Mutating an antibody Fv against a bacterial CsbD family protein

The target is a small, largely helical bacterial protein of the CsbD family. The site spans several helical segments and the loops between them, and is rich in charged side chains.

Target sequence: MNWDQIEGRWKQMRGHVKREWGRLTDDDLDEIEGQQEKLVGLVQEAYGVKREEADRQVRNWFDRL

The binder is an antibody Fv, with the starting sequence: VH: DVQLVESGGGLVQPGGSRKLSCAASGFTFSGSRMHWVRQAPEMGLEWVAYISSVNGFTYYGDTVKGRFTISRDNPKNTLFLQMTSLRSEDTAMYYCARESVDIGDPILFLGYWGQGTSVTVSS VL: NIMLTQSPSSLAVSAGERVTMSCKSTQSLVTYDEEENFLAWYQQKPGQSPKLLIYWASNRASGVPDRFTGSGSGTDFTLTINSVQPEDLAVYYCHQRKKRHTFGGGTKLEIK

Structure prediction before any mutation:
């Protein structure tokens, strides 16, 4: 699966994101529309991690799909 | 050492406009989600708006959506609230608040508050 | 929209007494990984800005005395003050952030 496919199926995928990062809210997820860079930024904001760590978490989650 | 100082309040006529400022210091402003919360005289707290730190998203309470605009100037460590089409029910103390319980820990609640700036909408 | 109802609206107690106050949500505030609740409590003393007391329903903010205890989950939350002190005279607000942000109407605590 690639990120274009996640964007196209965002309504189905956002449940998986919320279970992975429980601090994320529906408001947050409505704004990112399945875009990778916005999800990375959201994880960075909500968990107080550097961009590199947020990016790693998102990539690891993506690889497990 | 976290400080949030609001300014720009005062008396304004109905239908008028006002821009509030919040000067921030003692933390990495560009990395913090920031809020405006208001309190009408002798009333409870009402969330007004917030702005994200990385993605640039803005969120508004239903009572102000379409009339108020939250913005930030990260180089100047300043948060703004542009208010338009003001009504008598917008009369309140306006607080600037930061999402974080501790200086370096982004706990998603309002751990730091300014002293507020008063806005009175009256003819 | 998530509504928060606080009760009682006010109460007066003697110093040293135990106080409990309630915050009820119209929807569950549990996070989607079921580890936390999107609820906080704030104290506002007369003439002052609000101060965060409790976050994630039960964690005390830094500098908050251990007489303050937050508890509850889902839709029912409680703030308890085990031995009220004169400086606890304030209005107490709960706050949810699961969907937008909502404050409860407040509970005013007076000390006899």
């Amino acid at each position: 699966m690639n990120w274009d496919q996640i964007e196209g199926r965002w309504k189905q995928m956002r449940g998986h994101v919320k279970r992975e990062w429980g601090r994320l809210t529906d408001d947050d997820l409505d704004e990112i529309e399945g875009q990778q860079e916005k999800l990375v930024g959201l994880v960075q904001e909500a968990y107080g991690v550097k961009r590199e760590e947020a990016d790693r978490q998102v990539r690891n989650w993506f690889d497990r799909l | 050492d976290v400080q949030l100082v609001e300014s720009g309040g005062g008396l304004v006529q109905p239908g008028g406009s006002r821009k509030l400022s919040c000067a921030a210091s003692g933390f990495t402003f560009s990395g913090s989600r920031m809020h405006w919360v208001r309190q009408a005289p002798e009333m409870g707290l009402e969330w007004v708006a917030y702005i994200s730190s990385v993605n640039g998203f803005t969120y508004y309470g239903d009572t102000v959506k379409g009339r108020f605009t939250i913005s930030r100037d990260n180089p100047k460590n300043t948060l703004f609230l542009q208010m338009t089409s003001l009504r008598s029910e917008d009369t309140a103390m306006y607080y600037c608040a930061r999402e974080s319980v501790d200086i370096g820990d982004p706990i998603l609640f309002l751990g730091y508050w300014g002293q507020g700036t008063s806005v009175t909408v009256s003819s | 929209n998530i509504m928060l109802t606080q009760s009682p609206s006010s109460l007066a107690v003697s110093a040293g007494e135990r106080v409990t106050m309630s915050c009820k949500s119209t929807q569950s505030l549990v996070t989607y990984d079921e580890e936390e609740n999107f609820l906080a409590w704030y104290q506002q003393k007369p003439g002052q800005s609000p101060k965060l007391l409790i976050y994630w329903a039960s964690n005390r903010a830094s500098g908050v005395p251990d007489r303050f205890t937050g508890s509850g989950s889902g839709t029912d939350f409680t703030l308890t003050i085990n031995s009220v002190q004169p400086e606890d005279l304030a209005v107490y607000y709960c706050h949810q952030r699961k969907k937008r942000h909502t404050f409860g109407g407040g509970t005013k605590l007076e000390i006899k």

Residues are numbered sequentially along each chain. H: and L: mark the binder's heavy and light chains, and unprefixed residues belong to the target. All structures and binding effects described here are computed, not measured.

At the outset, H:R33 forms salt bridges with D28 and E45, and CDR-H2 lies across D27, E31, K38 and G41. CDR-H3 meets R23 and the stretch from A46 to G48, while the light chain covers K18 and the loop around R23 and reaches D27. Each round mutates the parent sequence, meaning the best design so far, and is compared with it.

1. H:L108W replaces a CDR-H3 leucine that rests against R23 and A46. With this mutation, the binder is expected to bind less tightly, so the parent sequence stands. The tryptophan keeps A46 but loses R23, although L:Y32 gains a hydrogen bond to K18. The indole is probably too bulky to fit as leucine does.

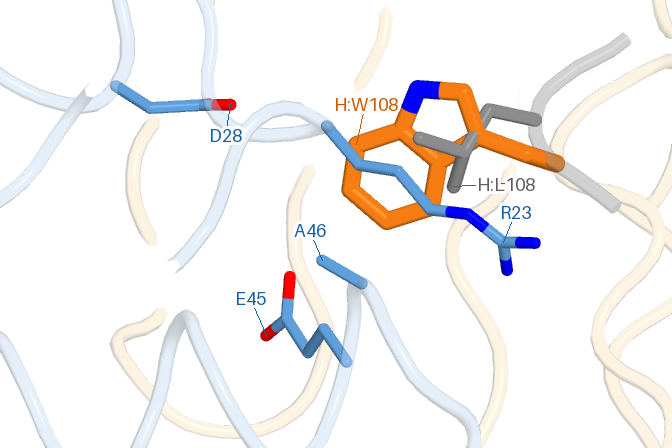
H:L108W near R23, D28, E45 and A46, with the old side chain gray, the new one orange and target residues blue. Dashes in these pictures mark polar contacts in a single prediction; some don't hold up in repeat predictions, and the text doesn't count them.

2. H:V101S/L:E35R changes residues in CDR-H3 and CDR-L1, neither in steady contact with the target. Relative to the parent sequence, predicted affinity is raised, and both mutations are carried forward. The serine grazes E45 and G48, while the arginine makes no lasting contact. A small polar group near E45 may help, as may added positive charge against a partly acidic site, but the contacts do not settle this.

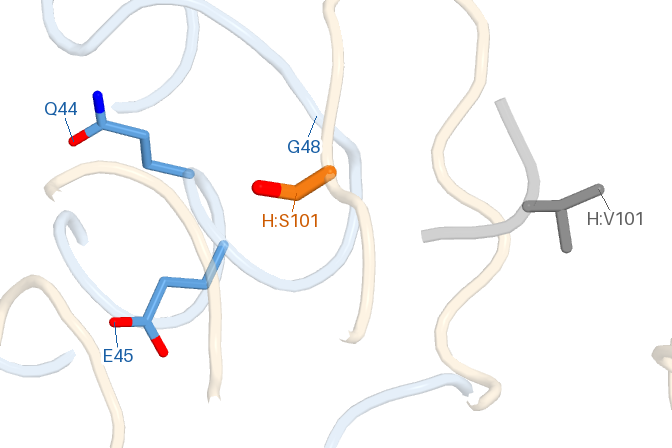
H:V101S near Q44, E45 and G48, with the old binder laid onto the new pose.

3. Consider H:P106E/L:D33F. The CDR-H3 proline lies against Y47 and G48 and hydrogen-bonds to R23 through its backbone, and the CDR-L1 aspartate touches G22. The binder ends up binding far worse in the prediction, and the pair is dropped. The glutamate makes no steady contact, the phenylalanine meets R19, and L:T31 leaves G22. Losing the rigid, nonpolar proline is a plausible cause, though it is not isolated.

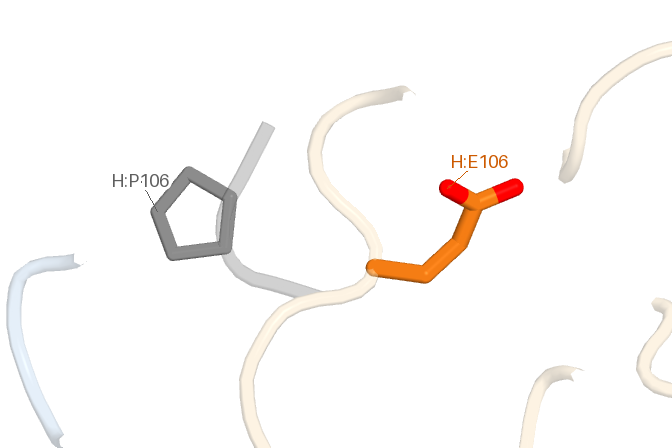
H:P106E, with the old binder laid onto the new pose and no target residue close enough to draw.

4. L:Y32V shortens a CDR-L1 residue that leans on K18. The binder is expected to bind more tightly, and the valine joins the parent sequence. It touches both K18 and R19, perhaps because a compact hydrophobic group fits along their aliphatic stems. Elsewhere, H:S101 gains a hydrogen bond to the E45 backbone, while H:S53, H:V54 and L:D33 give up contacts, so the benefit may not be purely local.

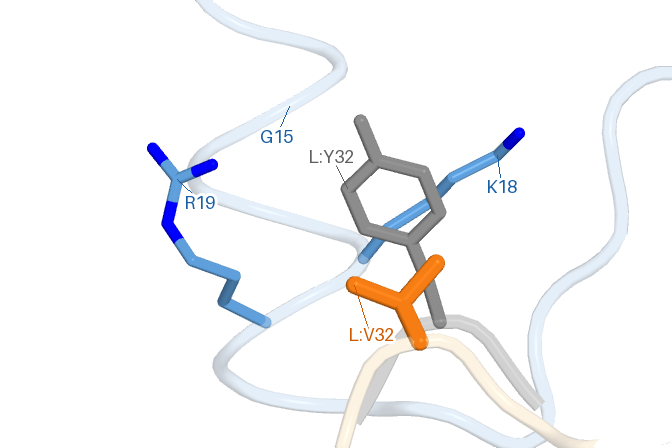
L:Y32V beside G15, K18 and R19.

5. In H:Y59F/H:S101N, the CDR-H2 tyrosine initially rests on D27 and hydrogen-bonds to its backbone and to E31, while the serine bonds to the E45 backbone. Predicted affinity is lowered, and neither mutation is kept. Phenylalanine still touches D27 but lacks the hydroxyl for hydrogen bonding, and asparagine only brushes E45. The loss of polar anchoring at either position could be responsible.

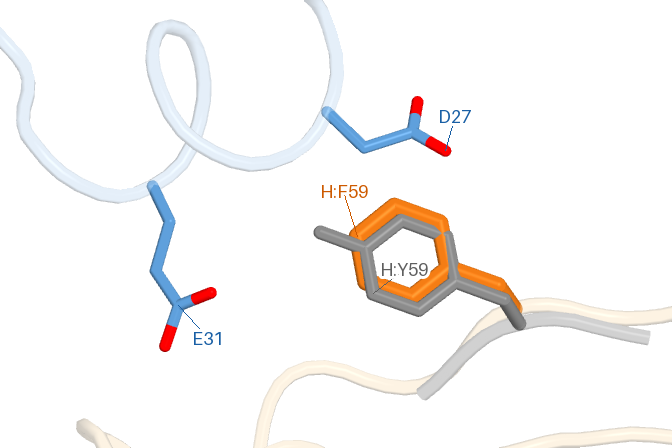
H:Y59F beside D27 and E31.

6. H:P106W/L:W56Q alters the proline that meets R23, Y47 and G48, along with a CDR-L2 tryptophan lying against R23. The modelled binder ends up binding far worse, and the parent sequence is retained. The pose shifts: the new tryptophan touches only R23, the glutamine has no stable partner, and H:I103 and H:G104 lose K50 and G48. Both a displaced CDR-H3 and the missing light-chain ring may contribute.

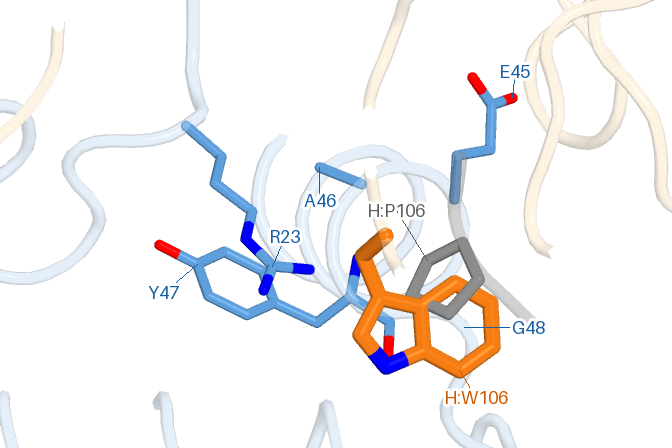
H:P106W with R23, E45, A46, Y47 and G48.

7. H:Y50M/H:L108S changes a CDR-H2 tyrosine that skims D27 and E31, and the leucine against R23 and A46. With these mutations, the binder is expected to bind much less tightly, and both are discarded. Methionine makes no steady contact, serine scarcely reaches the leucine's partners, and H:S101 loses E45. Serine seems too small to fill the leucine's place, although the methionine may share the cost.

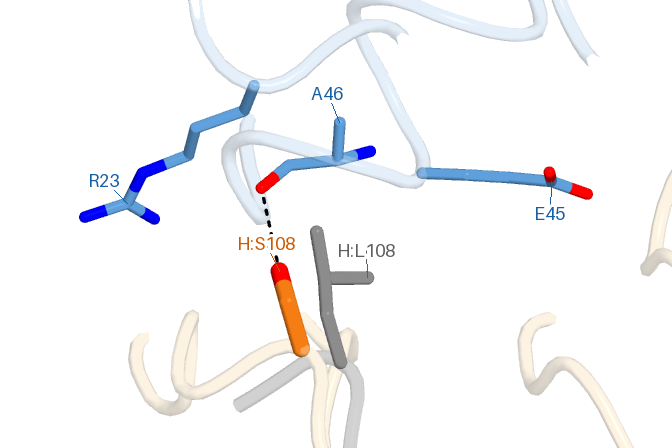
H:L108S near R23, E45 and A46.

8. Consider H:S101Q, which lengthens the residue that hydrogen-bonds to the E45 backbone. Computed affinity falls, so the serine stays. Glutamine only grazes E45, and H:I103 loses K50. Together with the asparagine of round 5, this suggests that polarity is not enough and that the donor must sit on a short side chain.

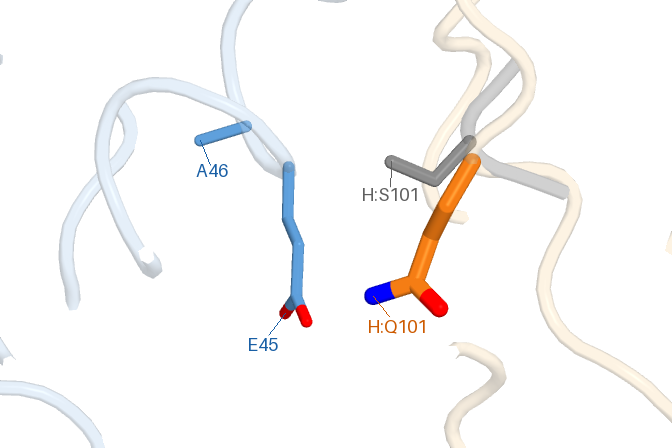
H:S101Q beside E45 and A46.

9. H:R33M/H:V54P replaces the CDR-H1 arginine that pairs with D28 and E45, and a CDR-H2 valine touching K38 and L42. The binder is predicted to end up binding worse, and the pair is set aside. Methionine still touches E45 but cannot form salt bridges, and proline has no lasting contact. Leaving the acidic patch without this countercharge is a likely cost, as is the lost hydrophobic contact.

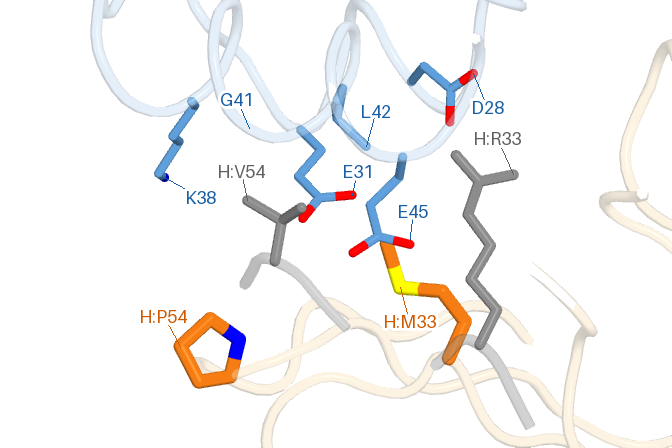
H:R33M and H:V54P with D28, E31, K38, G41, L42 and E45.

10. H:S52D/L:F38I changes a CDR-H2 serine that hydrogen-bonds to E31 and a CDR-L1 phenylalanine that covers R23 and T25. Binding is expected to be much less tight, and the parent sequence stands. The aspartate sits close to the like-charged E45, the isoleucine makes no steady contact, and H:Y59 and H:S101 lose their hydrogen bonds. Charge repulsion and the missing ring are both credible causes.

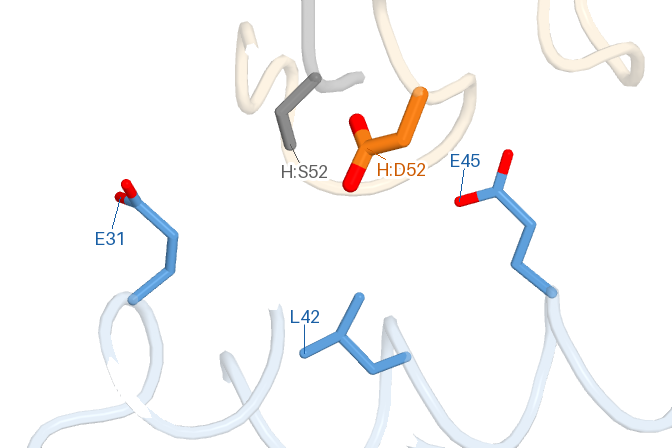
H:S52D near E31, L42 and E45.

11. Consider H:G104L/H:L108S, both in CDR-H3. The glycine shares a backbone-to-backbone hydrogen bond with G48, and the leucine contacts R23 and A46. Predicted affinity is sharply lowered, and neither mutation is kept. H:L104 has no stable contact, while H:S108 bonds to the A46 backbone but loses R23. Glycine may permit a close approach that leucine obstructs, and the new hydrogen bond apparently cannot offset the combined losses.

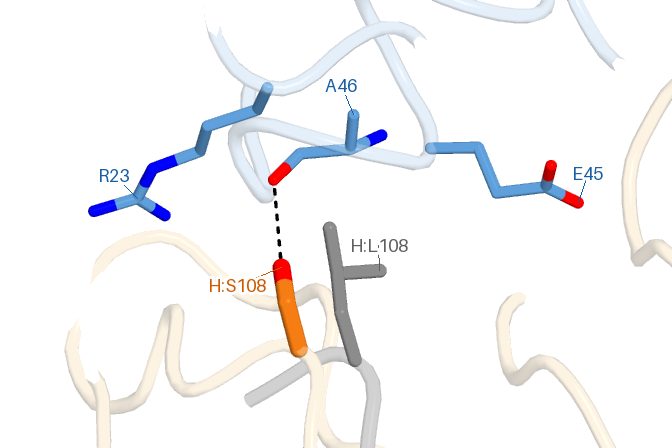
H:L108S with R23, E45 and A46.

12. H:N55D/H:S101V replaces a CDR-H2 asparagine that touches K38 and bonds to the E31 backbone, and reverts the serine that bonds to the E45 backbone. The binder ends up binding worse in the model, so both are dropped. The aspartate forms a salt bridge with K38, and the valine touches E45 without a hydrogen bond. The result fits a preference for serine at H:101, though each position loses a bond to the target backbone.

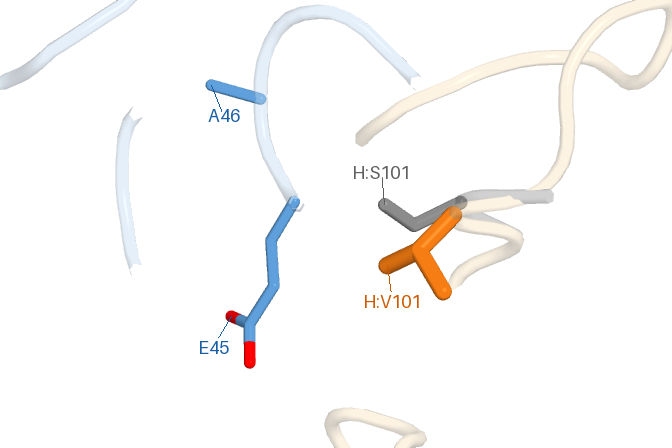
H:S101V beside E45 and A46.

13. H:Y50L/H:F57I removes two CDR-H2 rings, one skimming D27 and E31 and the other resting on E31. The binder is expected to bind about as tightly as before, and the parent sequence is unchanged. Leucine makes no steady contact, but isoleucine reaches E31, K38 and L42. H:S52 and H:S53 gain hydrogen bonds to E45 as H:Y59 and H:S101 lose theirs, so gains and losses appear to balance.

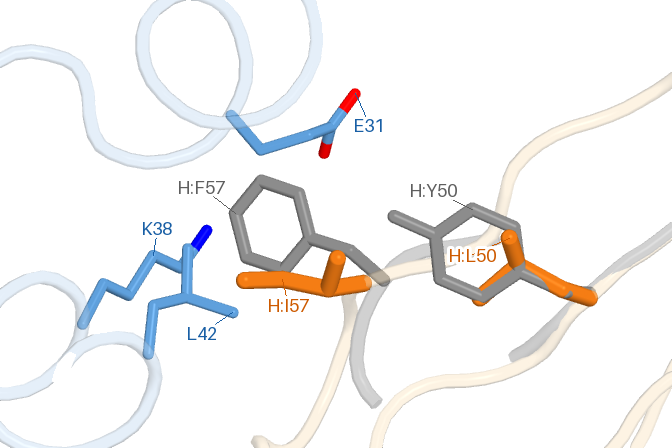
H:F57I and H:Y50L near E31, K38 and L42, with the old binder laid onto the new pose.

14. Consider H:G31N/L:W56Y, at a CDR-H1 glycine that brushes E45 and the tryptophan against R23. Computed affinity drops substantially, and the pair is discarded. Asparagine finds no steady partner, tyrosine only grazes R23, and H:Y59 and H:S101 lose hydrogen bonds. As in round 6, R23 may need the broad indole face, but the glycine's replacement could also matter.

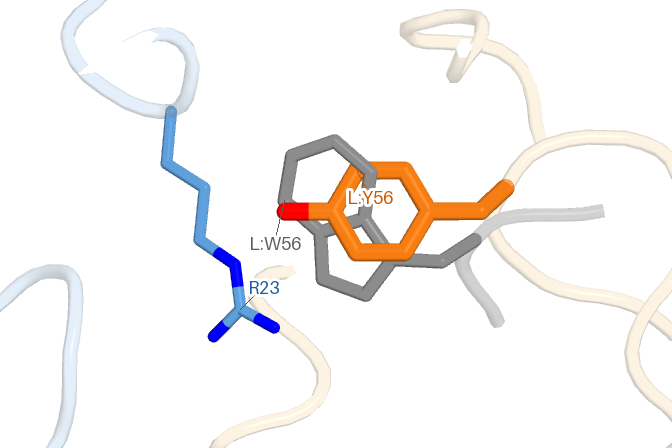
L:W56Y beside R23.

15. L:F38W/L:R97L alters the phenylalanine over R23 and T25 and a CDR-L3 arginine lightly touching T25 and D28. The binder is predicted to bind far worse, and neither mutation is kept. Tryptophan retains both partners and leucine brushes T25, but the pose shifts, and H:S101 and H:I103 lose E45 and K50. The larger ring may push the binder out of register, or the positive charge near D28 may be missed.

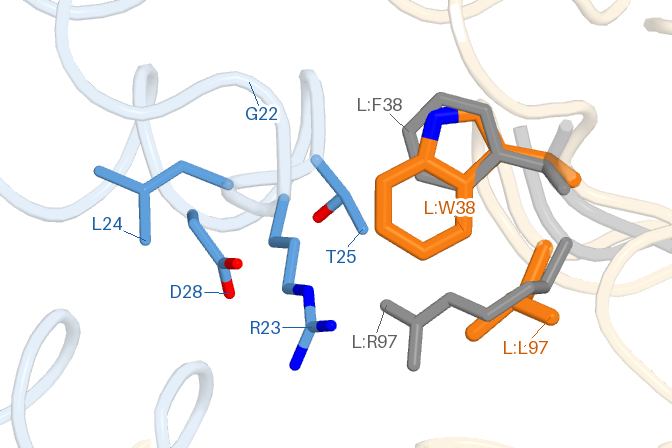
L:F38W and L:R97L with G22, R23, L24, T25 and D28.

16. H:N55D/L:V32Y changes the asparagine that meets E31 and K38, and reverts the valine that touches K18 and R19. The binder is expected to bind about as tightly, so the parent sequence stays. This time the aspartate has no steady contact, the tyrosine touches only K18, and L:D33 regains G22. The contacts do not explain why undoing round 4 costs nothing evident, which tempers the case for valine.

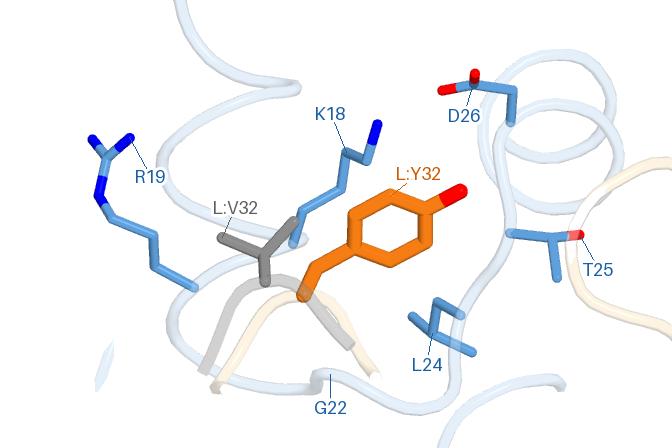
L:V32Y near K18, R19, G22, L24, T25 and D26.

17. Consider H:F57R, at the phenylalanine resting on E31. Predicted affinity is neither clearly raised nor lowered, and the phenylalanine is retained. Arginine lies along D30 and E31 and hydrogen-bonds to the D30 backbone, but forms no salt bridge. With round 13, this suggests a tolerant position where positive charge alone brings little.

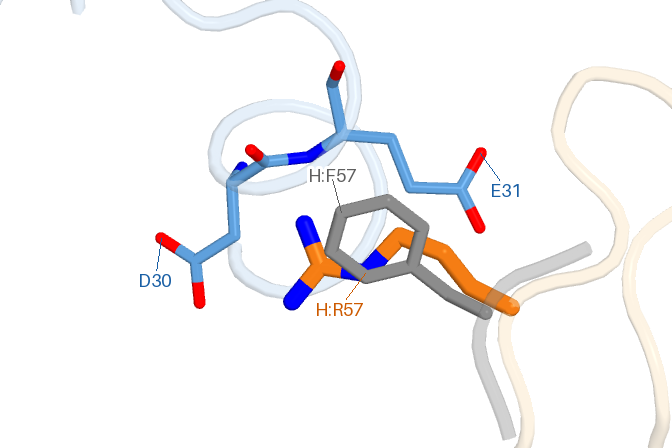
H:F57R beside D30 and E31.

18. H:V54I/H:Y59K changes the valine touching K38 and L42, and the tyrosine that hydrogen-bonds to E31 and the D27 backbone. The binder ends up binding better in the prediction, and both mutations are carried forward. Isoleucine contacts G41 and L42, and lysine forms salt bridges with D27 and D30. H:R33 switches from E45 to E31, and L:R100 trades its D27 salt bridge for a backbone hydrogen bond. Unlike the phenylalanine of round 5, lysine replaces the lost hydrogen bonds with charge pairing, a likely benefit that cannot be separated from the isoleucine's.

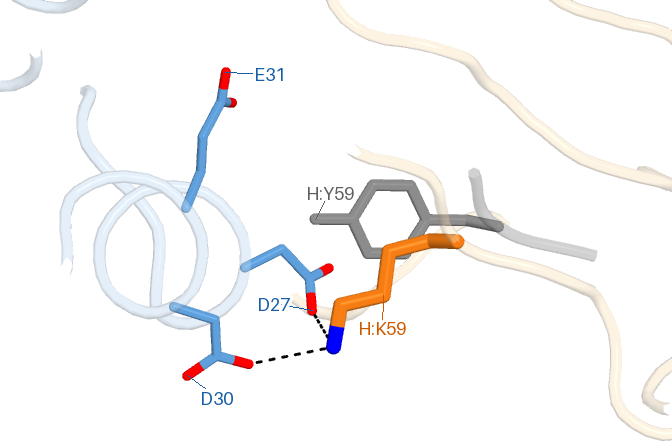
H:Y59K with D27, D30 and E31.

The best design overall comes from round 18 and carries H:V54I/H:Y59K/H:V101S/L:Y32V/L:E35R. It is predicted to bind far better than the starting design, with a confidently modelled interface.

Final sequence: VH: DVQLVESGGGLVQPGGSRKLSCAASGFTFSGSRMHWVRQAPEMGLEWVAYISSINGFTKYGDTVKGRFTISRDNPKNTLFLQMTSLRSEDTAMYYCARESSDIGDPILFLGYWGQGTSVTVSS VL: NIMLTQSPSSLAVSAGERVTMSCKSTQSLVTVDERENFLAWYQQKPGQSPKLLIYWASNRASGVPDRFTGSGSGTDFTLTINSVQPEDLAVYYCHQRKKRHTFGGGTKLEIK

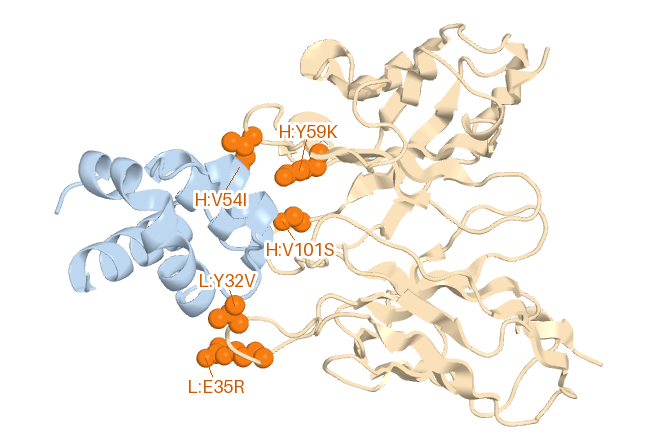
The whole final complex, with the target pale blue, the binder pale orange and side chains that differ from the start shown as orange spheres.

The predictions favor a binder that meets the acidic patch of D27, D28, D30 and E31 with well-placed positive charges, here H:R33 and H:K59, supported by a small hydrogen-bond donor at H:52. They favor aliphatic contact with G41 and L42 at H:54 and, more tentatively, with K18 and R19 at L:32. Along the stretch from E45 to G48, they prefer a compact CDR-H3, with serine at H:101 to reach the E45 backbone, glycine at H:104 and proline at H:106. Around R23, they favor leucine at H:108, phenylalanine at L:38 and tryptophan at L:56. H:57 appears more permissive, as does H:50 when it takes leucine.

The predictions argue against longer polar side chains at H:101, much larger or smaller ones at H:108, an acid at H:52 facing E45, and changes to the rings around R23. Because most mutations come in pairs, these preferences remain inferences, with the most direct support for serine over glutamine at H:101 and leucine over tryptophan at H:108.